# Side-chain preferences of a minibinder against DnaJ homolog subfamily C member 13

The target is DnaJ homolog subfamily C member 13 from Culex pipiens.

Target sequence: MASATAASAASGARENVDLECFLVTKHSWKGKYKRIFSIGSTGVSTYNLDKFDLTNRWQYNEVVSVLPNKSGNTAYEFVLNLRKDKKVDTIKLSSEYRSEILTSLLKYYKEFSDKPKHITVRTGSA

Starting minibinder sequence: MITITDNVRGVSFEVSDKAFAKFALALAKAVSAGKLAEFQKSLFEAGIIEFNDSDEEGAKAFFSALSFTDEDGDEIEFGDDVEELKNQ

This is the structural model for those sequences.
């Protein structure tokens, strides 16, 4: 059983405990789909209920930036820029609970990240 | 608000988006662990459902018969999880 092989560099992979979760809309090239966005003790995760499965998990050290969208669309969009393996992925999400999500994400990032990097979070008119 | 409908028994109830997220996360974990009957039993013991199937196949059928609709009455789409094609 290889349950603890999240990152090869192994800066301390701990068992994840989901602390808060939110229903979010994922905006992809195929369309808009619902996901469960979970904020945990080691990072963040998305779950696809149609498959009843974890679709993605990122450790806090894989989070590059979290950017609320400043578009004319006020549907509470935000963008996660994530480093997965050697690639940087961009995930666009939206939720009525964007403020709560961003607040909780920053709180738990600060609490559980071993070596917090600068995470850029911009709100409002920025 | 999300409306959860049991299509076999013809009953529905509404939950907040936050309550739905907690339910959906717990369901996903139960599927991954092969413990759907245990999860269904916990719902039965909490008085949330009247169904008391102790069989994994029965529990799977129960959860597979649920549908979820948003406030506009549209069925919630989860879709396939298609990764970014530009990850080169």

All complexes described here are computer models, and the binding outcomes drawn from them are predictions, not measurements.

## The acidic C-terminal segment and the first helix

The first variant combines p.Ile76Glu and p.Glu84Asp in the binder and gives a predicted gain in affinity. Loop residue 76 gives up its packing against target Lys34 and only grazes Tyr33. In the fourth helix, Glu84 has no lasting contact, whereas Asp84 forms salt bridges with target Lys26 and Arg35 and rests against Thr55. Binder Ala24 and Phe68 also settle against target Phe52. The new charge pairing is a plausible cause, although neither mutation is tested alone. This variant becomes the template, the best design so far, on which further mutations are made.

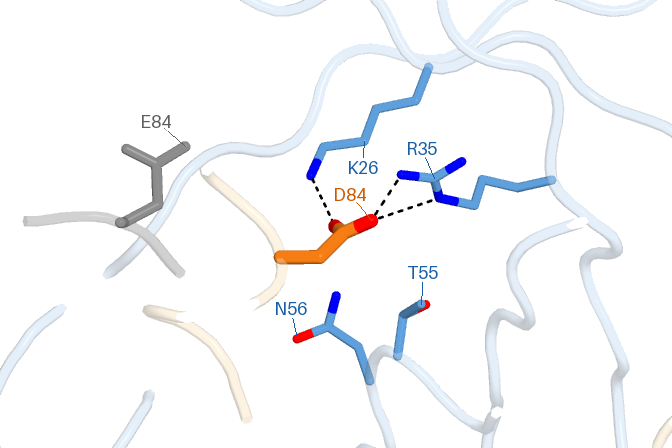
The p.Glu84Asp site with target Lys26, Arg35, Thr55 and Asn56, the old binder laid onto the new pose; the old side chain is gray, the new one orange and the target's residues blue. Here and below, any dashes link polar atoms that lie close in one sampled model; some don't hold up in repeat predictions, and the text doesn't count them.

In the binder's first helix, p.Leu25Lys is expected to reduce affinity sharply. Leu25 lies against target Asp18, Cys21 and Tyr47, and with lysine there the binder finds no reliable placement. Burying a charge is probably costly here, even with an aspartate nearby. The template is kept.

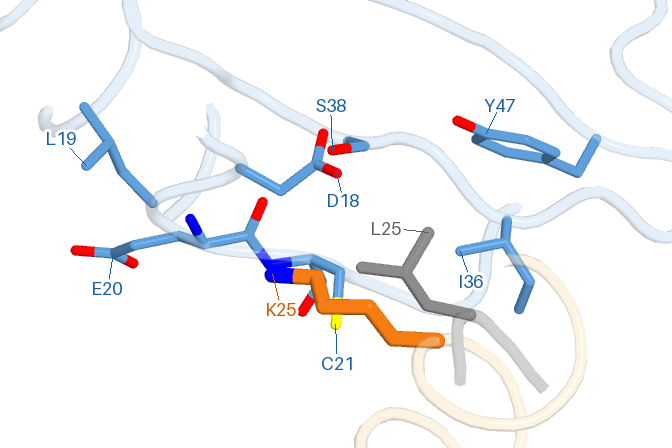
The p.Leu25Lys variant overlaid on the template's pose, near target Asp18, Cys21 and Tyr47.

Pairing p.Lys22Tyr with p.Asn87Tyr leaves predicted affinity about the same. Tyr22 packs against target Cys21, which the lysine only brushes, but Tyr87 loses the asparagine's contacts with target Asn56 and Lys84. Binder Lys18 also parts from target Tyr97 and Glu100. These changes may cancel, or each may matter little, and neither mutation is retained.

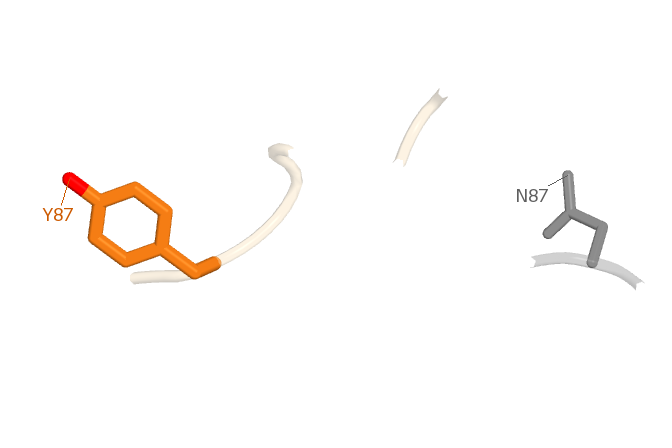
The p.Asn87Tyr site, with the old binder laid onto the new pose and no target residue near enough to draw.

The loop mutation p.Glu77Asp is predicted to be essentially neutral. The shorter side chain loses the salt bridge with target Lys34 and the packing on Lys32, yet still lies against Lys34 and keeps the hydrogen bond between their backbones. This suggests that the salt bridge is dispensable while the main chains stay paired. The template keeps Glu77.

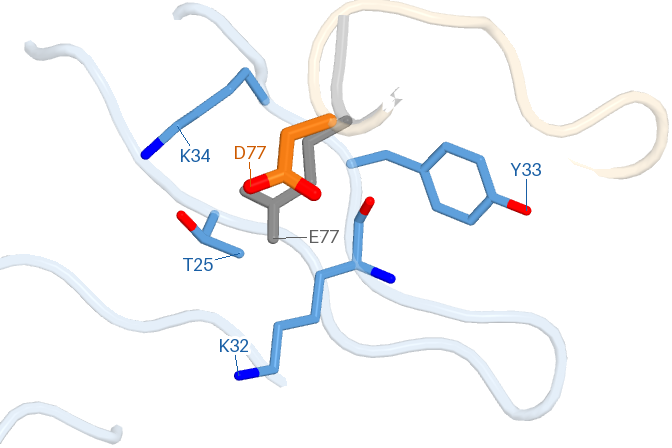
The p.Glu77Asp site beside target Lys32, Tyr33 and Lys34.

## The hydrophobic face of the binder

A large predicted loss follows p.Leu25Phe. Where leucine fits against target Asp18, Cys21 and Tyr47, the aromatic replacement yields no credible complex. Hydrophobicity alone is evidently insufficient, perhaps because the rigid ring cannot fit the same space. The variant is discarded.

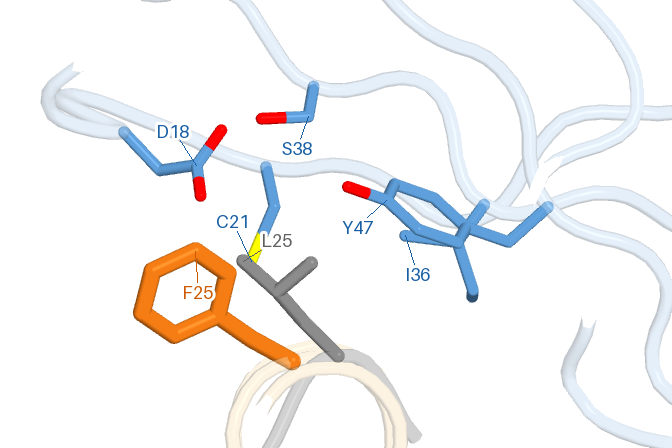
The p.Leu25Phe variant superposed on the template's pose, with target Cys21, Ile36 and Tyr47.

The p.Leu25Ile variant is also expected to reduce affinity greatly, and is dropped. Isoleucine matches leucine in volume, yet the model cannot place the binder with confidence. It branches closer to the backbone and is less favorable in a helix, so the patch around target Cys21 and Tyr47 appears to select for shape as well as size.

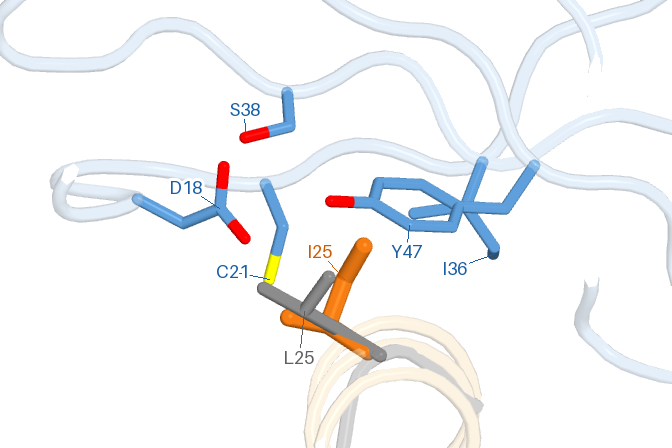
The p.Leu25Ile site among target Asp18, Cys21, Ile36, Ser38 and Tyr47.

Together, p.Ile2Met and p.Leu27Gln bring a predicted loss. Both positions keep their partners: Met2, in the binder's first strand, lies on target Leu23, and Gln27, in the first helix, on target Phe52. A flexible methionine or a polar amide may cover these nonpolar groups less well, but the contacts do not settle which is responsible. The template stands.

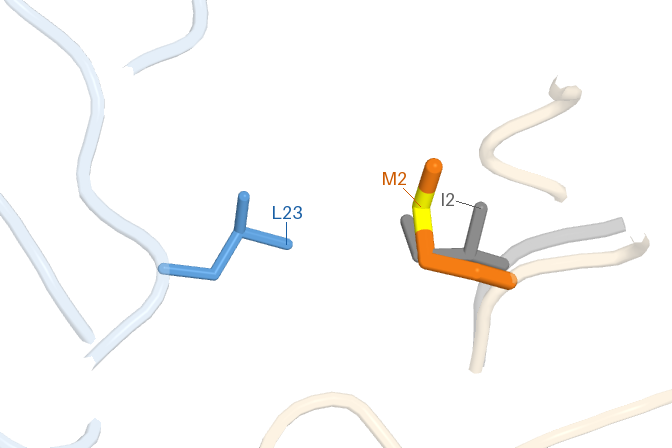
The p.Ile2Met site next to target Leu23.

With p.Val31Asp, predicted affinity falls steeply. Val31, further along the first helix, makes only marginal contact with target Lys51, Phe52 and Asp53, yet its replacement leaves the binding mode unresolved. Such light contacts hardly explain the effect; a carboxylate may be unwelcome beside Phe52 and Asp53, or may disturb the binder's own fold. Valine is retained.

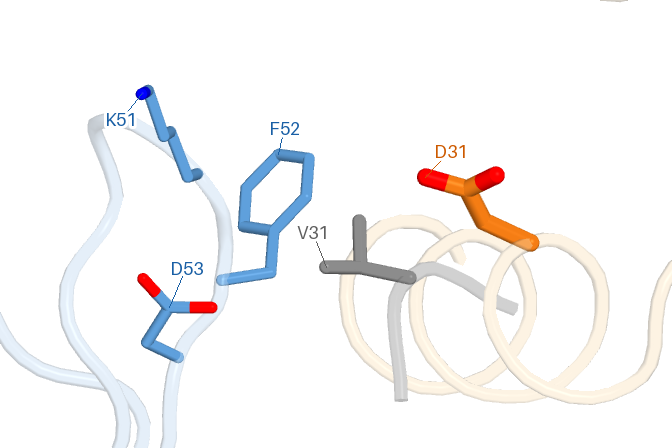
The p.Val31Asp site near target Lys51, Phe52 and Asp53.

Combining p.Ile2Leu with p.Leu27Phe produces a large predicted loss and is not carried forward. The original residues cover target Leu23 and Phe52, respectively, and no dependable pose emerges once they are replaced. Since both replacements are nonpolar, altered shape or bulk is the likely cause, though it cannot be assigned to either position.

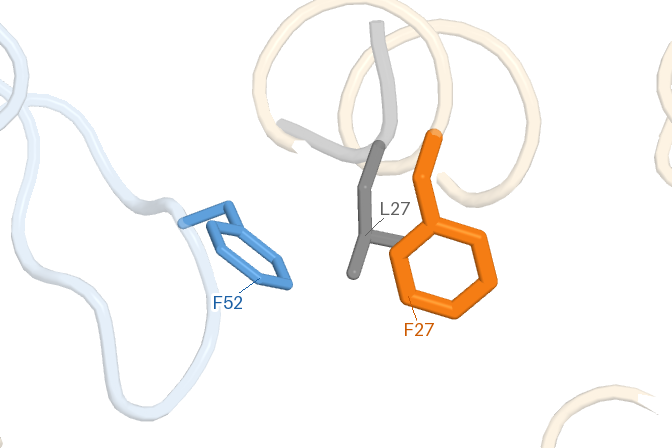
The p.Leu27Phe site beside target Phe52.

On its own, p.Ile2Lys is expected to reduce affinity severely. Residue 2 no longer packs on target Leu23 and instead brings a positive charge close to target Lys34. Binder Asp17 loses its contact with Leu23 as well. Lost nonpolar cover and electrostatic repulsion probably both contribute, and Ile2 stays.

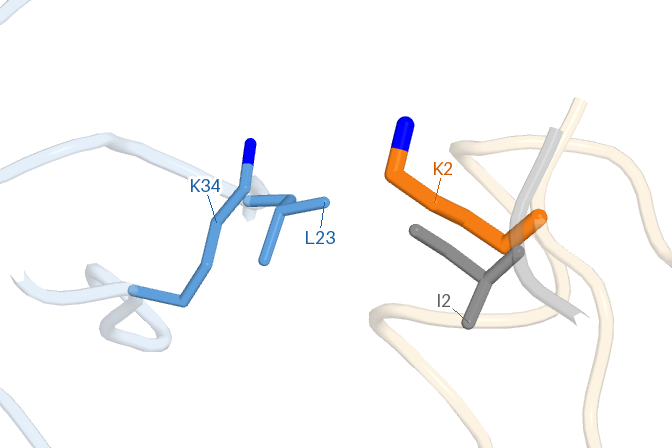
The p.Ile2Lys site with target Leu23 and Lys34.

## The margins of the interface

In the fourth helix, p.Val82Trp makes no appreciable difference to predicted affinity. Valine and tryptophan both rest against target Lys30, and the larger ring finds no further partner. The position seems to have room for bulk without benefiting from it, so the template is unchanged.

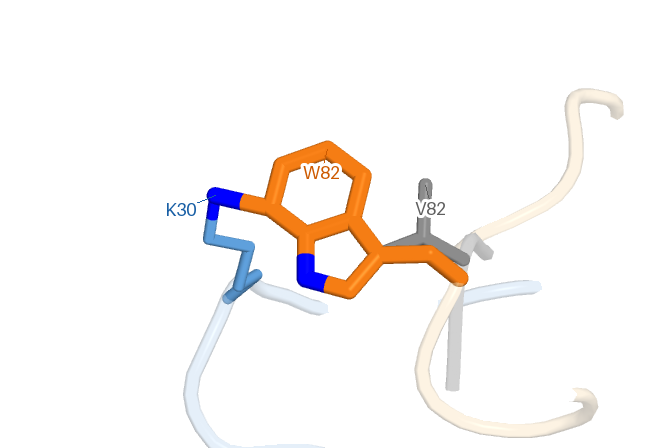
The p.Val82Trp site against target Lys30.

Predicted affinity holds about level with p.Lys18Gln, early in the first helix. Glutamine gives up the salt bridge with target Glu100, keeps the packing on Tyr97 and forms a hydrogen bond to the backbone of target Cys21. One polar interaction may substitute for the other, or the salt bridge may simply be worth little. The mutation is not adopted.

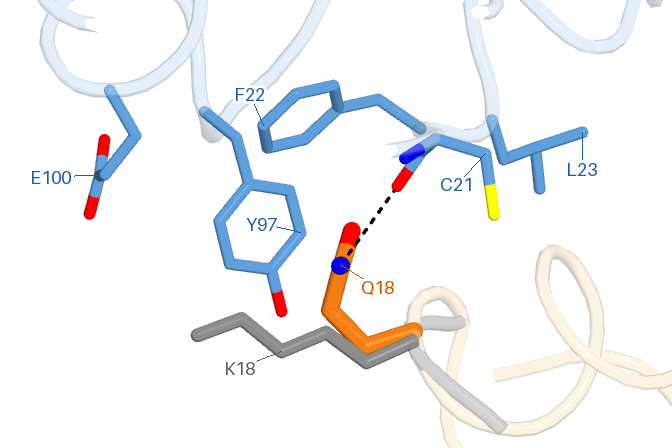
The p.Lys18Gln site with target Cys21, Tyr97 and Glu100.

## The first helix and neighboring contacts

The variant carrying p.Leu25Thr and p.Asp80Glu shows a predicted loss. The binder docks in a different way, with Thr25 against target Glu20 and hydrogen bonded to the Cys21 backbone, away from leucine's partners Asp18 and Tyr47. Loop residue 80 exchanges an unfavorable approach to target Asp50 for a salt bridge with Lys30. The new polar contacts apparently do not make up for the original fit, although the mutations cannot be judged separately. Both are set aside.

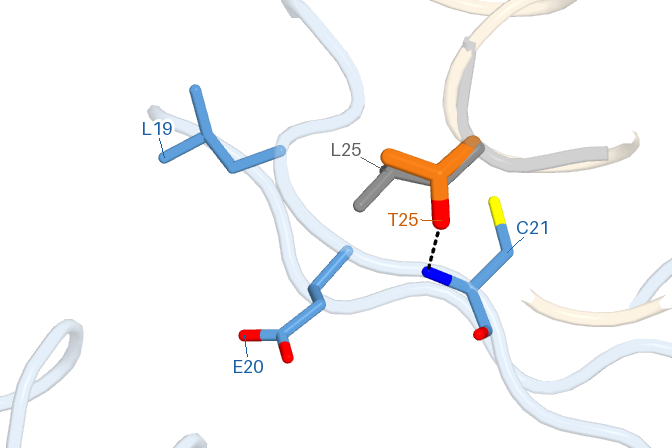
The p.Leu25Thr site with target Leu19, Glu20 and Cys21, the old binder overlaid on the new pose.

Introducing p.Ala28Arg with p.Gln88Ile is expected to reduce affinity substantially. Ala28 sits against target Tyr47 and Phe52; arginine gains a salt bridge with target Asp18 and a hydrogen bond to Tyr47, but leaves Phe52. The pose shifts, separating binder Ala21 from target Cys21 and binder Leu25 from target Tyr47. The terminal residue 88 contributes little contact in either form. The long arginine may displace the helix, though its effect is not isolated. The template remains.

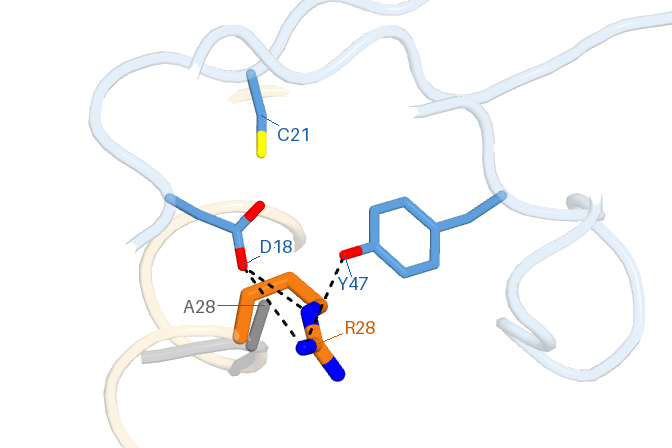
The p.Ala28Arg site with target Asp18, Cys21 and Tyr47, the old binder superposed on the new pose.

A large predicted loss accompanies p.Phe20Leu and p.Ala21Met, adjacent in the first helix. Leu20 keeps target Leu49 but no longer reaches Leu23. Met21 adds target Leu23 and Tyr97 to alanine's partners, Cys21 and Phe22. Meanwhile the binder shifts, Ile2 loses target Leu23, and Lys18 loses target Tyr97 and Glu100. Moving bulk from one position to the next seems to unseat the helix, and the pair is rejected.

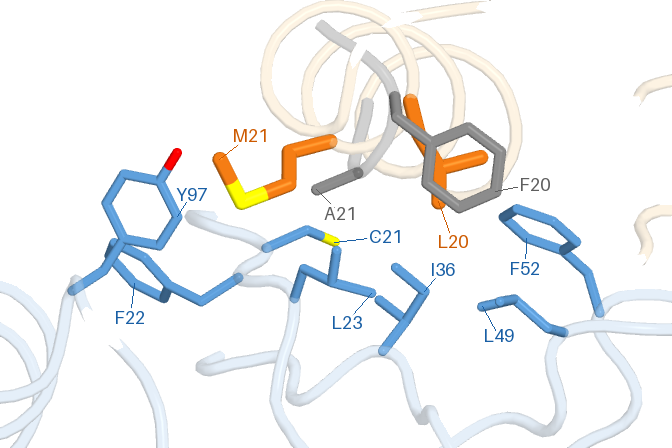
The p.Ala21Met and p.Phe20Leu sites with target Cys21, Phe22, Leu23, Leu49 and Tyr97.

The combination of p.Lys29Gln and p.Phe68Leu is predicted to reduce affinity. The salt bridge from binder residue 29 to target Asp18 becomes a neutral hydrogen bond. In the third strand, Phe68 packs on target Phe52, whereas the smaller leucine only skims Leu49 and Phe52. Either weakened interaction could account for the result, and neither mutation is kept.

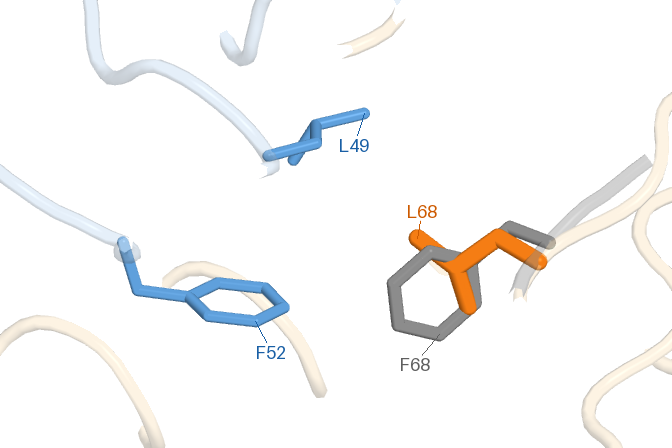
The p.Phe68Leu site near target Leu49 and Phe52.

## The C-terminal loop and the helical face

For p.Glu77Thr with p.Asp84Ile, the predicted loss is large. Thr77 has no stable contact, losing even the backbone hydrogen bond to target Lys34 that aspartate preserves. Ile84 cannot form salt bridges with target Lys26 and Arg35 and merely grazes Lys30. The pose shifts, and binder Asp81 lets go of target Lys26, Ser28 and Tyr33. Removing both carboxylates probably loosens this segment from the basic surface. The template is retained.

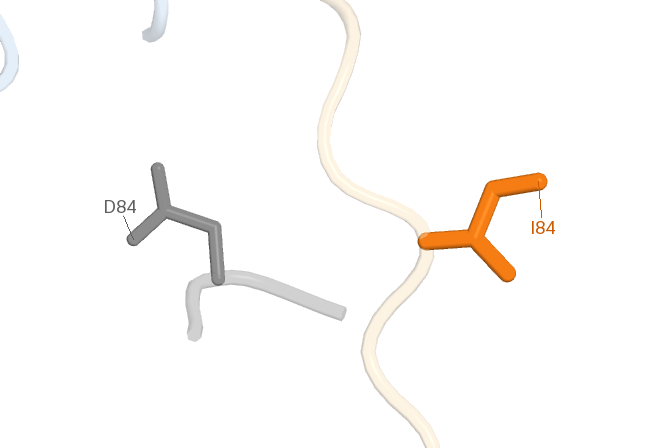
The p.Asp84Ile site, with the old binder overlaid on the new pose and no target residue within drawing range.

The charge reversal p.Glu76Arg is expected to enhance affinity. Like glutamate, arginine only brushes target Tyr33, and elsewhere binder Asp84 loses its packing on target Thr55. The contacts therefore do not explain the gain; an effect on the conformation of the binder's acidic loop is conceivable. This variant becomes the template.

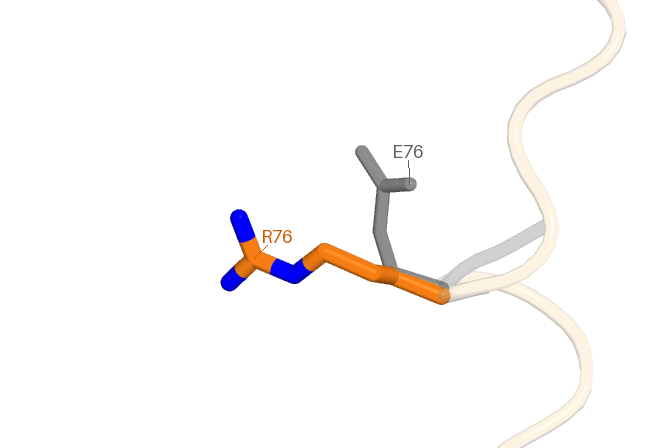
The p.Glu76Arg site, with no target residue close enough to be shown.

With p.Phe20Pro, affinity is predicted to drop drastically. Phe20 spans target Leu23 and Leu49, and the proline variant has no convincing bound pose. Proline removes the aromatic surface and lacks the backbone NH used in helical hydrogen bonding, so both packing and helix geometry may suffer. Phe20 is kept.

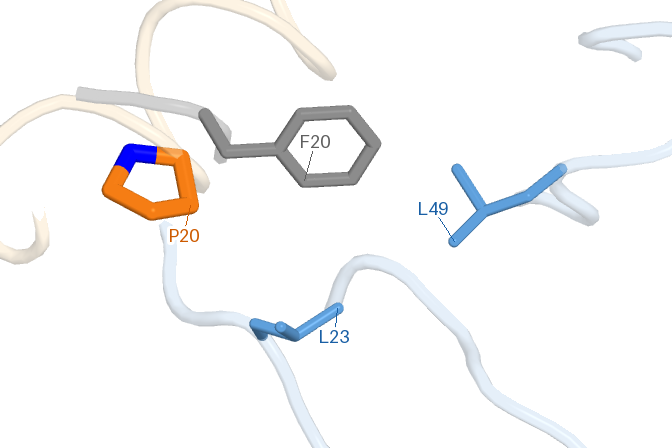
The p.Phe20Pro variant laid onto the template's pose, with target Leu23 and Leu49.

## What the target asks of a binder

The best design overall carries p.Ile76Arg and p.Glu84Asp relative to the start. Its interface is modeled with confidence, and it represents a large predicted gain in affinity over the starting minibinder.

Final sequence: MITITDNVRGVSFEVSDKAFAKFALALAKAVSAGKLAEFQKSLFEAGIIEFNDSDEEGAKAFFSALSFTDEDGDEREFGDDVEDLKNQ

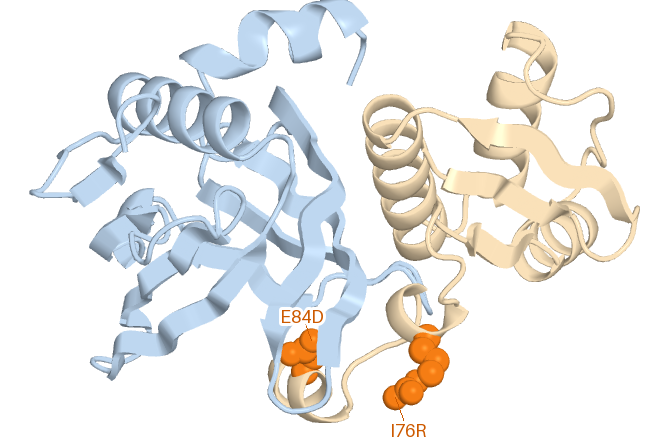
The whole final complex, with the target pale blue, the binder pale orange and the side chains that differ from the start as orange spheres.

The predictions favor a closely fitted nonpolar face over target Cys21, Leu23, Tyr47, Leu49 and Phe52. On the binder, this means leucine at 25, isoleucine at 2, phenylalanine at 20 and valine at 31. Small alanines at 21 and 28, Leu27, Phe68 and the Lys29 that pairs with target Asp18 also appear worth keeping, although the evidence for these comes only from paired mutations.

Against the target's basic surface of Lys26, Lys34 and Arg35, the models favor acidic binder residues, including aspartate at 84 and either glutamate or aspartate at 77, with its backbone bonded to target Lys34. Position 76 is an exception, preferring arginine to glutamate without an evident contact to explain it. Binder positions 18 and 82 tolerate the replacements tried.

The changes predicted to be harmful are lysine at binder position 2, aspartate at 31, proline at 20, even a conservative departure from Leu25, and loss of the acids at 77 and 84 together. Larger side chains at 21 or 28 also warrant caution, since in these models their extra contacts come with a displaced binder and lower predicted affinity.